How do you grip a protein surface where greasy side chains lie right beside charged ones? That was the problem posed by our target, a DUF2007 domain-containing protein from an Armatimonadota bacterium. A binder had to cover nonpolar groups while leaving the nearby charges access to water or a partner. Every structure and outcome here came from a model's prediction, not from an experiment.

The target sequence: MEEDVCGQGENLVVVFRAPDEFTANIVRGLLVGEDIPVVIESRQVAMYDGALTMGEGFWGNLVVPEQYAAAAKEIIRVYQEKQPIEPDD

The starting minibinder, 92 residues long: SNNMSDKELRKELQKIIGELDKNLLEFLKAWQKKDVKKMKIILDEIEKLIKIMKELIDEIDNKFLKSFFENQYKMFEKNKDILREMFEKAAQ

Structure prediction before any mutation:
Amino acid sequence: MEEDVCGQGENLVVVFRAPDEFTANIVRGLLVGEDIPVVIESRQVAMYDGALTMGEGFWGNLVVPEQYAAAAKEIIRVYQEKQPIEPDD
Amino acid sequence: SNNMSDKELRKELQKIIGELDKNLLEFLKAWQKKDVKKMKIILDEIEKLIKIMKELIDEIDNKFLKSFFENQYKMFEKNKDILREMFEKAAQ
């Protein structure tokens, strides 16, 4: 990787398709807790009136810079395999 | 509980959260393009939105509703701190 994109990369990558707002917030919290900058690209951008999520069956996308994608996907994979309702401290 | 203030506060908080999500995405786009000036402008807007969020949360009467939004507020504060570090590194 050259640094042409300063190691940040131009690409923003979807790492998780959240089925609902609560799941999105849990996963976002996990990623933020590991110092991964993450944003939610949500269909529900304003009110209940963001009904452009049809045909996909999900609430929104969690998006990170590409350089963090592998780490983010690993965190998400562990979360899903442990079926964590709450992480063990 | 027919507290109109809590109902309106929740609606306003949902609106603020949507604006925060939009600005967070715009920050990452500016960071990818090394647009440091735009990063600062967006970061200032994010800070302003988080302050408004905190003020609205402080007015919530229902403690469970308040706690729910306080958890989201903490997440946005932490995410903002990550973005601030990215801005400072880019500005060096």

The binder used its first and third helices. On helix 1, Leu24, Leu25 and Leu28 gathered around the target's strand residue Val39, Trp31 lay against target Pro65, and Asp21 formed a salt bridge with target Arg28. Helix 3 ran across the target's Arg28, Val32 and Pro37. A script chose the edits, always applying them to the best design so far.

The first mutant, Gln32Leu with Phe76Leu, reduced predicted affinity for the target. On helix 1, Gln32 had touched target Gly9 and hydrogen-bonded to the backbone of Glu10, while on helix 3, Phe76 had rested against target Arg28. Leucine offers neither that hydrogen bond nor a flat ring for arginine to lie on. The model could not place the mutant reliably, and either edit might have been responsible.

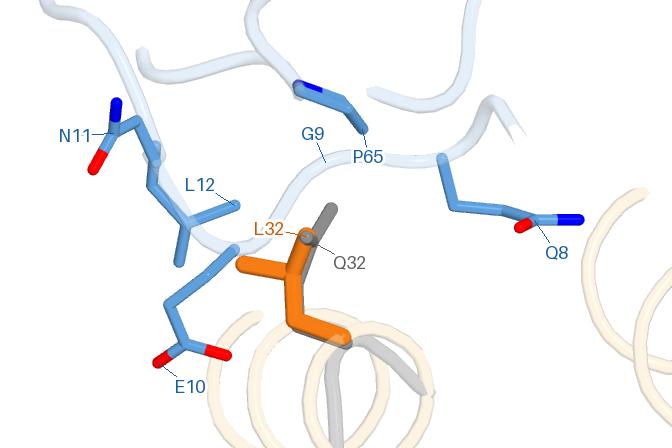
Gln32Leu overlaid on the earlier pose near target Gly9 and Glu10, with the old side chain gray, the new one orange and target residues blue. Each close-up shows one of several predicted models, with close polar atoms joined by dashes; only those that persist from model to model count as bonds in the text.

Bearing Leu25Tyr, Gln32Met and Phe68Leu, the binder was predicted to bind less strongly. Tyrosine put a larger, partly polar ring where Leu25 had met target Val39, and methionine replaced the amide beside target Glu10. Phe68, on helix 3, had made no lasting target contact. Crowding at Val39 was conceivable, but there was no dependable pose to check.

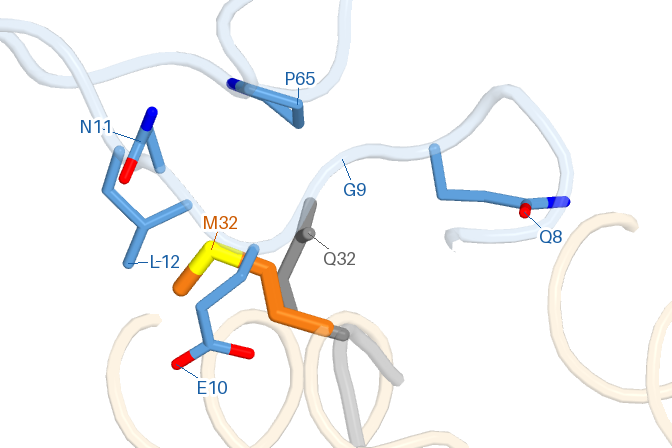
Gln32Met overlaid on the earlier pose near target Gly9 and Glu10.

Given Leu28Asn, Lys34Glu and Phe68Val, the model expected greatly diminished binding. Leu28 had nestled among the target's Leu12, Val39 and Pro65, and Lys34, in a binder loop, had touched target Cys6. No clear pose emerged. I suspected the asparagine most, since an amide gives up water and gains little among hydrocarbons, though the charge reversal or the smaller residue at 68 could have contributed.

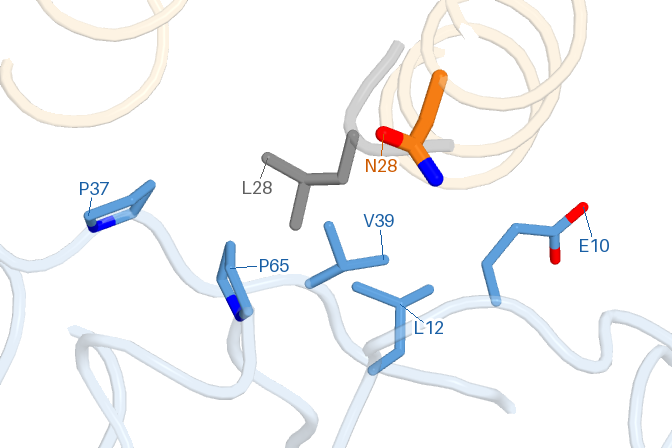
Leu28Asn with target Leu12, Val39 and Pro65.

Basically, Gln32Tyr, Lys33Leu and Lys78Thr pushed predicted binding far downward. Tyrosine brought a bulky ring to the spot beside target Gly9 and Glu10, and threonine shortened a helix 3 side chain that had reached target Val32. Lys33, on helix 1, had held no steady contact. Bulk or lost reach might have mattered, but the mutant's placement was too uncertain to say.

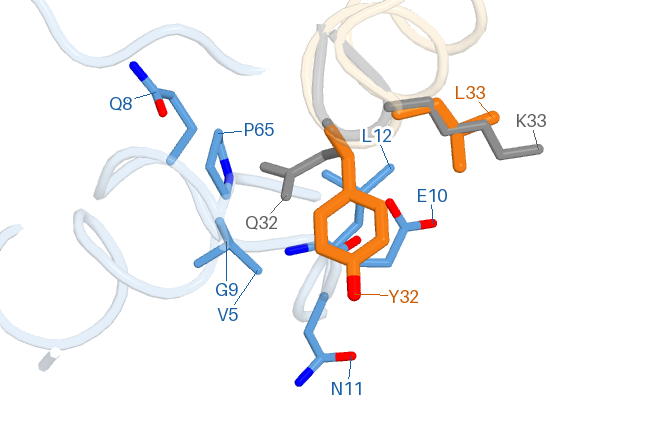
Gln32Tyr and Lys33Leu overlaid on the earlier pose near target Gln8, Gly9 and Glu10.

For Gln32Phe with Leu83Asp, computed binding was lower, again without a trustworthy pose. Another ring had replaced the glutamine beside target Glu10. Leu83, on helix 3, had only grazed target Pro37, but aspartate is a poor helix former and may have unsettled the binder itself.

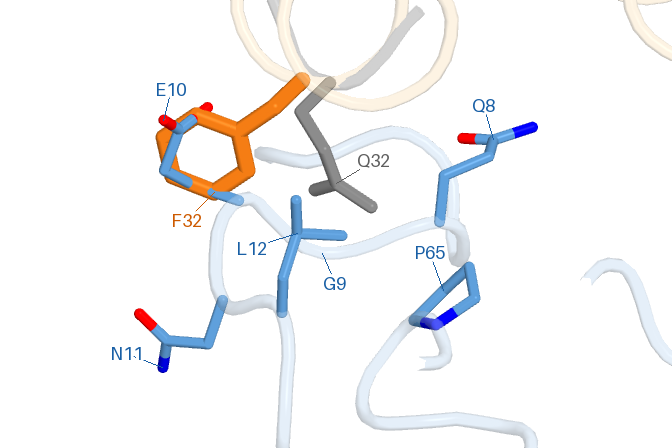
Gln32Phe overlaid on the earlier pose near target Gly9 and Glu10.

The Gln32Leu, Lys34Arg and Ile82Leu edits enhanced predicted affinity, and this mutant became the best design so far. Leu32 traded the backbone hydrogen bond for contact with target Asn11 and Leu12, plausibly extending the nonpolar seal. Arg34 left target Cys6 and just brushed Gly9. On helix 3, Leu82 covered target Asp35, Ile36 and Pro37, where isoleucine had touched Val32, Asp35 and Pro37. Meanwhile, binder Met86 gained contact with target Pro65 as Leu28 lost it. No single edit could take the credit, but the earlier setback with Gln32Leu now cast suspicion on its partner, Phe76Leu.

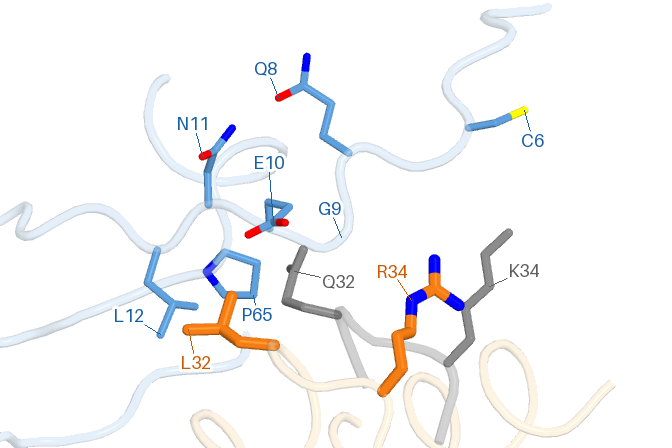
Gln32Leu and Lys34Arg with target Cys6, Gly9, Asn11 and Leu12.

With Gln14His and Leu28Asp, the binder was expected to bind far less strongly, and it found no convincing pose. Gln14, on helix 1, had scarcely reached target Glu21, whereas Leu28 had pressed against target Leu12 and Val39. Burying a carboxylate there would be costly, making aspartate the likelier culprit.

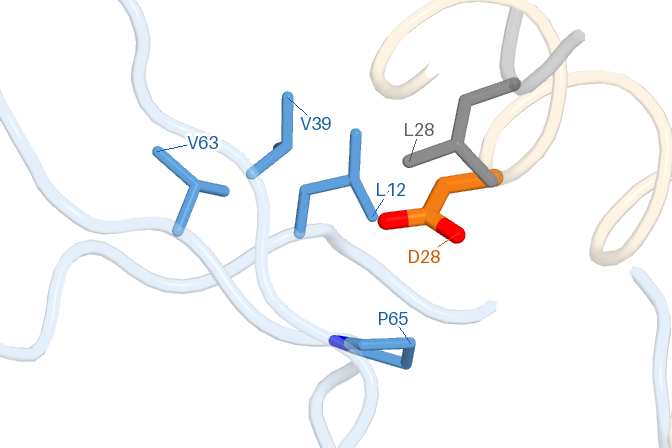
Leu28Asp with target Leu12 and Val39.

Given Leu24Thr, Glu55Lys and Gln72Asn, the model expected improved binding, and all three were carried forward. Thr24 kept leucine's contact with target Val39 using a smaller side chain. Position 55, on helix 2, stayed off the interface. On helix 3, Gln72 had by now only skimmed target Asn25 and Arg28, and the shorter asparagine made no steady contact. Binder Lys78 also lost some packing against target Asp35. These contacts did not explain the gain.

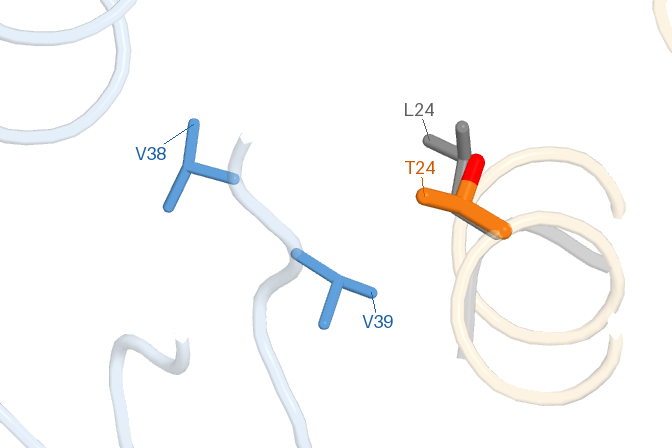
Leu24Thr with target Val38 and Val39.

Together, Thr24Ile, Trp31Tyr and Ile52Glu pushed modelled binding downward. Ile24 still met target Val39, and binder Leu28 regained target Pro65. Tyr31, however, lost tryptophan's hold on that proline and only brushed target Gln67. Proline sits well against a broad aromatic face, so the smaller ring may have cost something. Glu52, on helix 2 and away from the target, could also have disturbed the binder's fold.

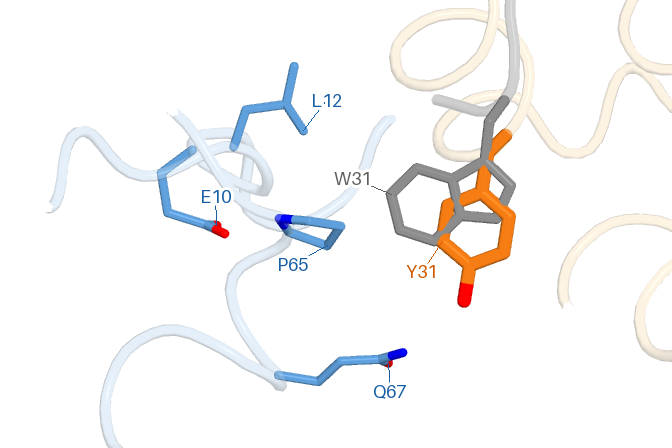
Trp31Tyr with target Pro65 and Gln67.

For Lys78Met with Leu83Val, predicted binding was far lower. Lys78 had been doing several jobs on the target: lying along Val32, hydrogen-bonding to the backbone of Gly33 and forming a salt bridge with Asp35. Methionine kept the greasy stem but lacked the charged tip. The binder adopted a different pose, with Met78 against target Asn25 and Arg28, and position 83 grazing target Val39 instead of Pro37. I inferred that the lysine helped hold helix 3 in register.

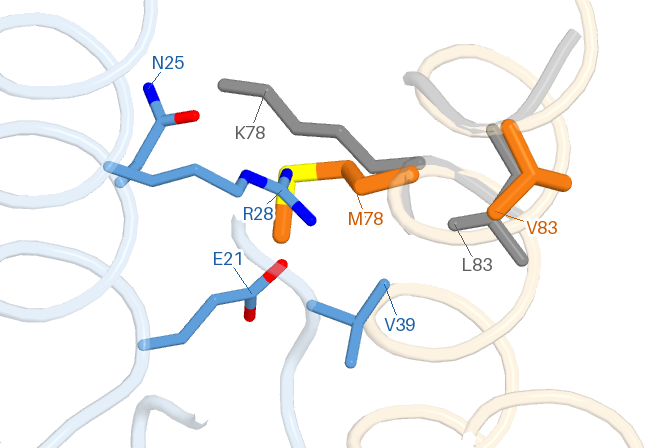
Lys78Met and Leu83Val, with the old binder overlaid on the new pose, near target Asn25, Arg28 and Val39.

The Met75Tyr, Phe76Arg and Lys78Ala edits, all on helix 3, sharply reduced computed affinity. Met75 had spanned target Arg28 and Val32, but in the shifted pose tyrosine met Gly29 instead. Arg76 placed a positive charge beside target Arg28, where the phenyl ring had been. Ala78 lost lysine's polar bonds and hardly reached target Val32. A new hydrogen bond from binder Asn72 to target Asn25 evidently could not offset the likely repulsion and lost anchoring.

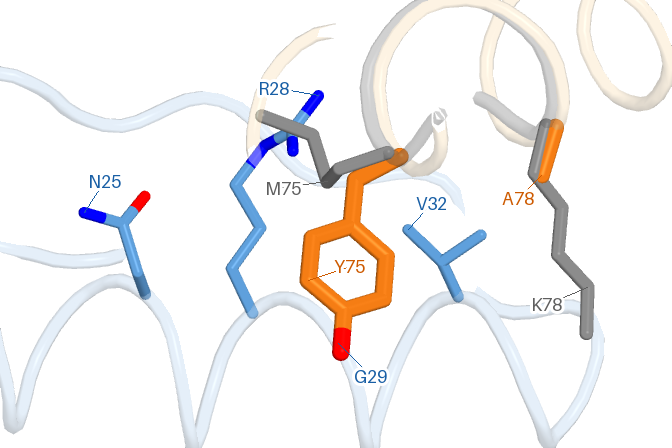
Met75Tyr and Lys78Ala, with the old binder overlaid on the new pose, near target Arg28, Gly29 and Val32.

Bearing Leu25Phe and Leu28Asn, the binder was predicted to bind much less strongly, with no settled pose. Leu25 had touched target Val39 and Glu41, and Leu28 had covered target Leu12 and Val39. A polar residue at 28 again looked mismatched, although the ring at 25 might also have been too bulky.

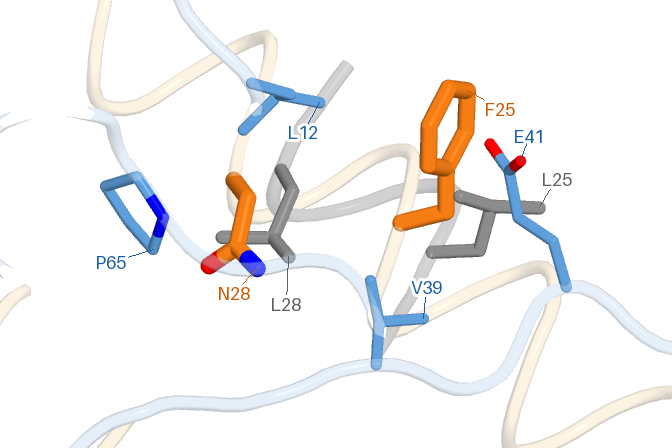
Leu25Phe and Leu28Asn with target Leu12, Val39 and Glu41.

Given Leu28Phe, Trp31Asn and Asn79Phe, the model expected diminished binding. Phe28 reached beyond target Leu12 and Val39 to Pro37, Val38 and Pro65. But Asn31 abandoned target Pro65 and merely skimmed Glu10. On helix 3, Phe79 stayed against target Val32 and met Pro37 and Val38, while giving up asparagine's hydrogen bond to the Val38 backbone. Neighbouring Leu82 lost target Ile36 and Pro37, perhaps displaced by the ring. Gains and losses were tangled together.

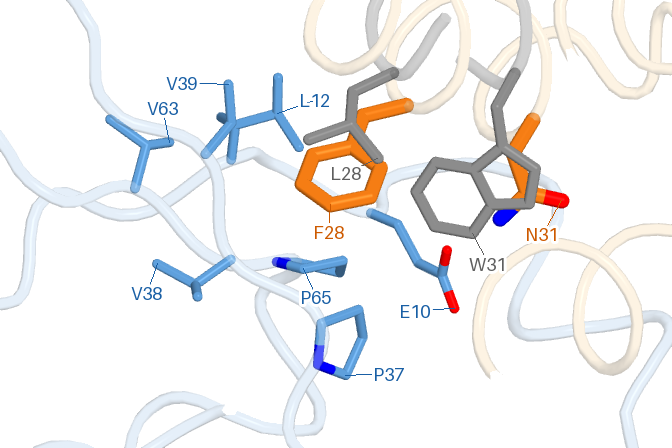
Leu28Phe and Trp31Asn with target Leu12, Pro37, Val39 and Pro65.

Basically, Leu28Phe with Met75Thr pushed predicted binding upward, giving a new best design so far. Phe28 again spread over the target's Leu12, Pro37, Val38, Val39 and Pro65, this time with Trp31 and Asn79 intact. Thr75 kept methionine's contacts with target Arg28 and Val32. The ring's fuller coverage of a nonpolar patch was the natural explanation, although threonine's share could not be separated out.

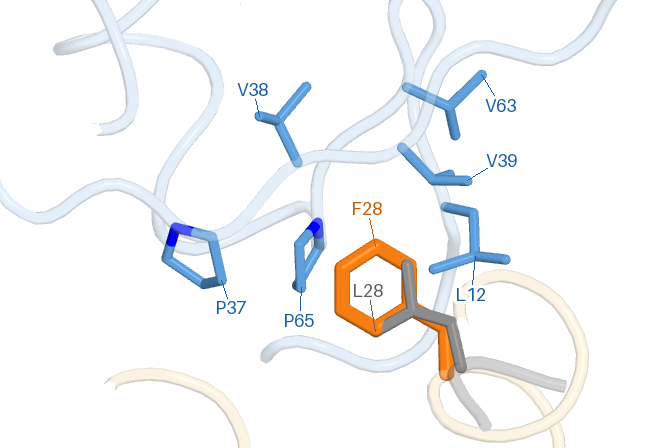
Leu28Phe with target Leu12, Pro37, Val38, Val39 and Pro65.

For Leu32Ile with Leu82Phe, expected binding was far lower. Leu32 had fitted against target Glu10, Asn11 and Leu12, and Leu82 against target Asp35, Ile36 and Pro37. Both replacements were still hydrophobic, so shape seemed the likelier issue: isoleucine branches closer to the backbone, and phenylalanine needs more room. No reliable pose was available to distinguish them.

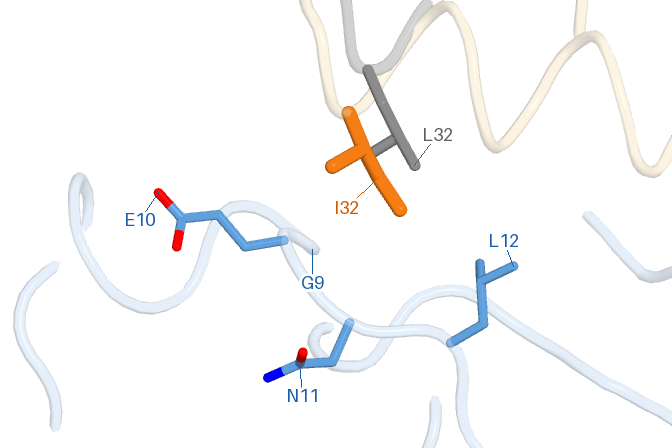
Leu32Ile with target Glu10, Asn11 and Leu12.

The Phe28Arg, Trp31Phe and Leu82Phe edits greatly reduced predicted affinity and left the pose unresolved. Arginine brought a charge to the patch around target Leu12 and Val39, the ring that had faced target Pro65 shrank, and the side chain beside target Pro37 grew. The charge fitted the pattern of trouble with polar residues at 28, but all three were suspects.

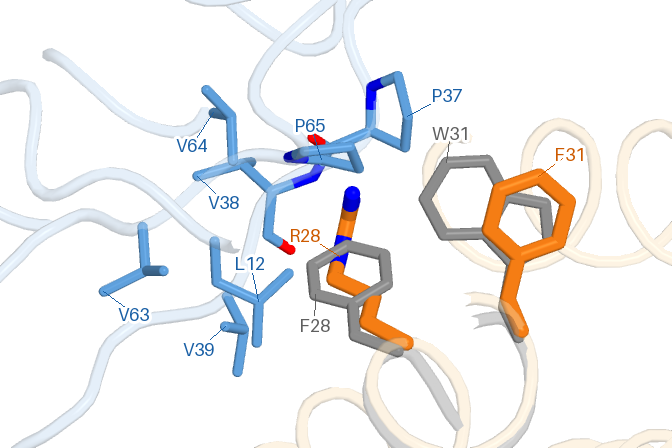
Phe28Arg and Trp31Phe overlaid on the earlier pose near target Leu12, Val39 and Pro65.

Bearing Met4Pro and Asn79Leu, the binder was predicted to bind with about the same strength, and neither edit was kept. Position 4, in a loop, made no steady target contact either way. Leu79 lost the hydrogen bond to target Val38, kept Val32 and added Pro37. Nonpolar contact apparently made up for the bond.

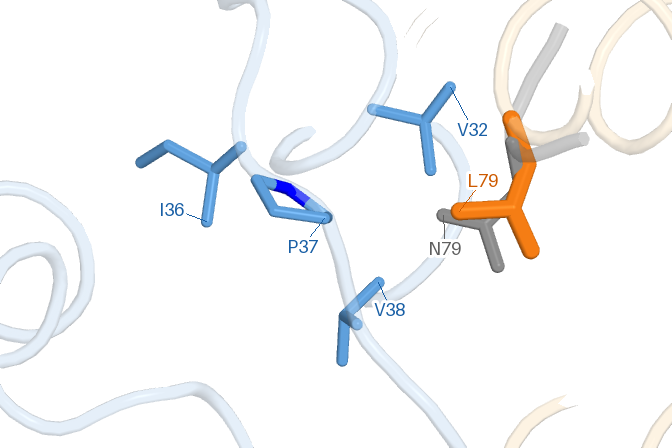
Asn79Leu with target Val32, Pro37 and Val38.

The best design overall was therefore the mutant that added Leu28Phe and Met75Thr, and it also carried Gln32Leu, Lys34Arg, Ile82Leu, Leu24Thr, Glu55Lys and Gln72Asn. It was predicted to bind far better than the starting design, and the model was confident in its interface.

The final sequence: SNNMSDKELRKELQKIIGELDKNTLEFFKAWLKRDVKKMKIILDEIEKLIKIMKKLIDEIDNKFLKSFFENNYKTFEKNKDLLREMFEKAAQ

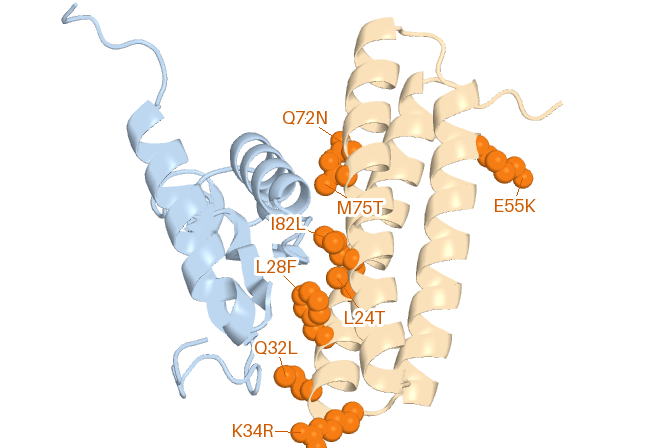
The whole final complex, with the target pale blue, the binder pale orange and side chains that differ from the start as orange spheres.

So what did this target want? With the caution that edits always came in groups, the predictions favored a nonpolar centre on helix 1: phenylalanine at 28 over the target's Leu12, Pro37 and Val39, tryptophan at 31 against Pro65, and leucine at 32 beside Leu12. Threonine at 24 and leucine at 25 completed the cover of target Val39, while binder Asp21, never varied, paired with target Arg28.

On helix 3, the predictions favored phenylalanine at 76 against target Arg28, lysine at 78 reaching across Val32 to Asp35, and leucine at 82 beside Pro37, which binder Met86 also touched. Threonine sufficed at 75, and either asparagine or leucine at 79. They argued against polar or charged residues at binder position 28, smaller side chains at 31, rings at 25, 32 or 82, losing the lysine at 78, and placing a positive charge next to the target's Arg28.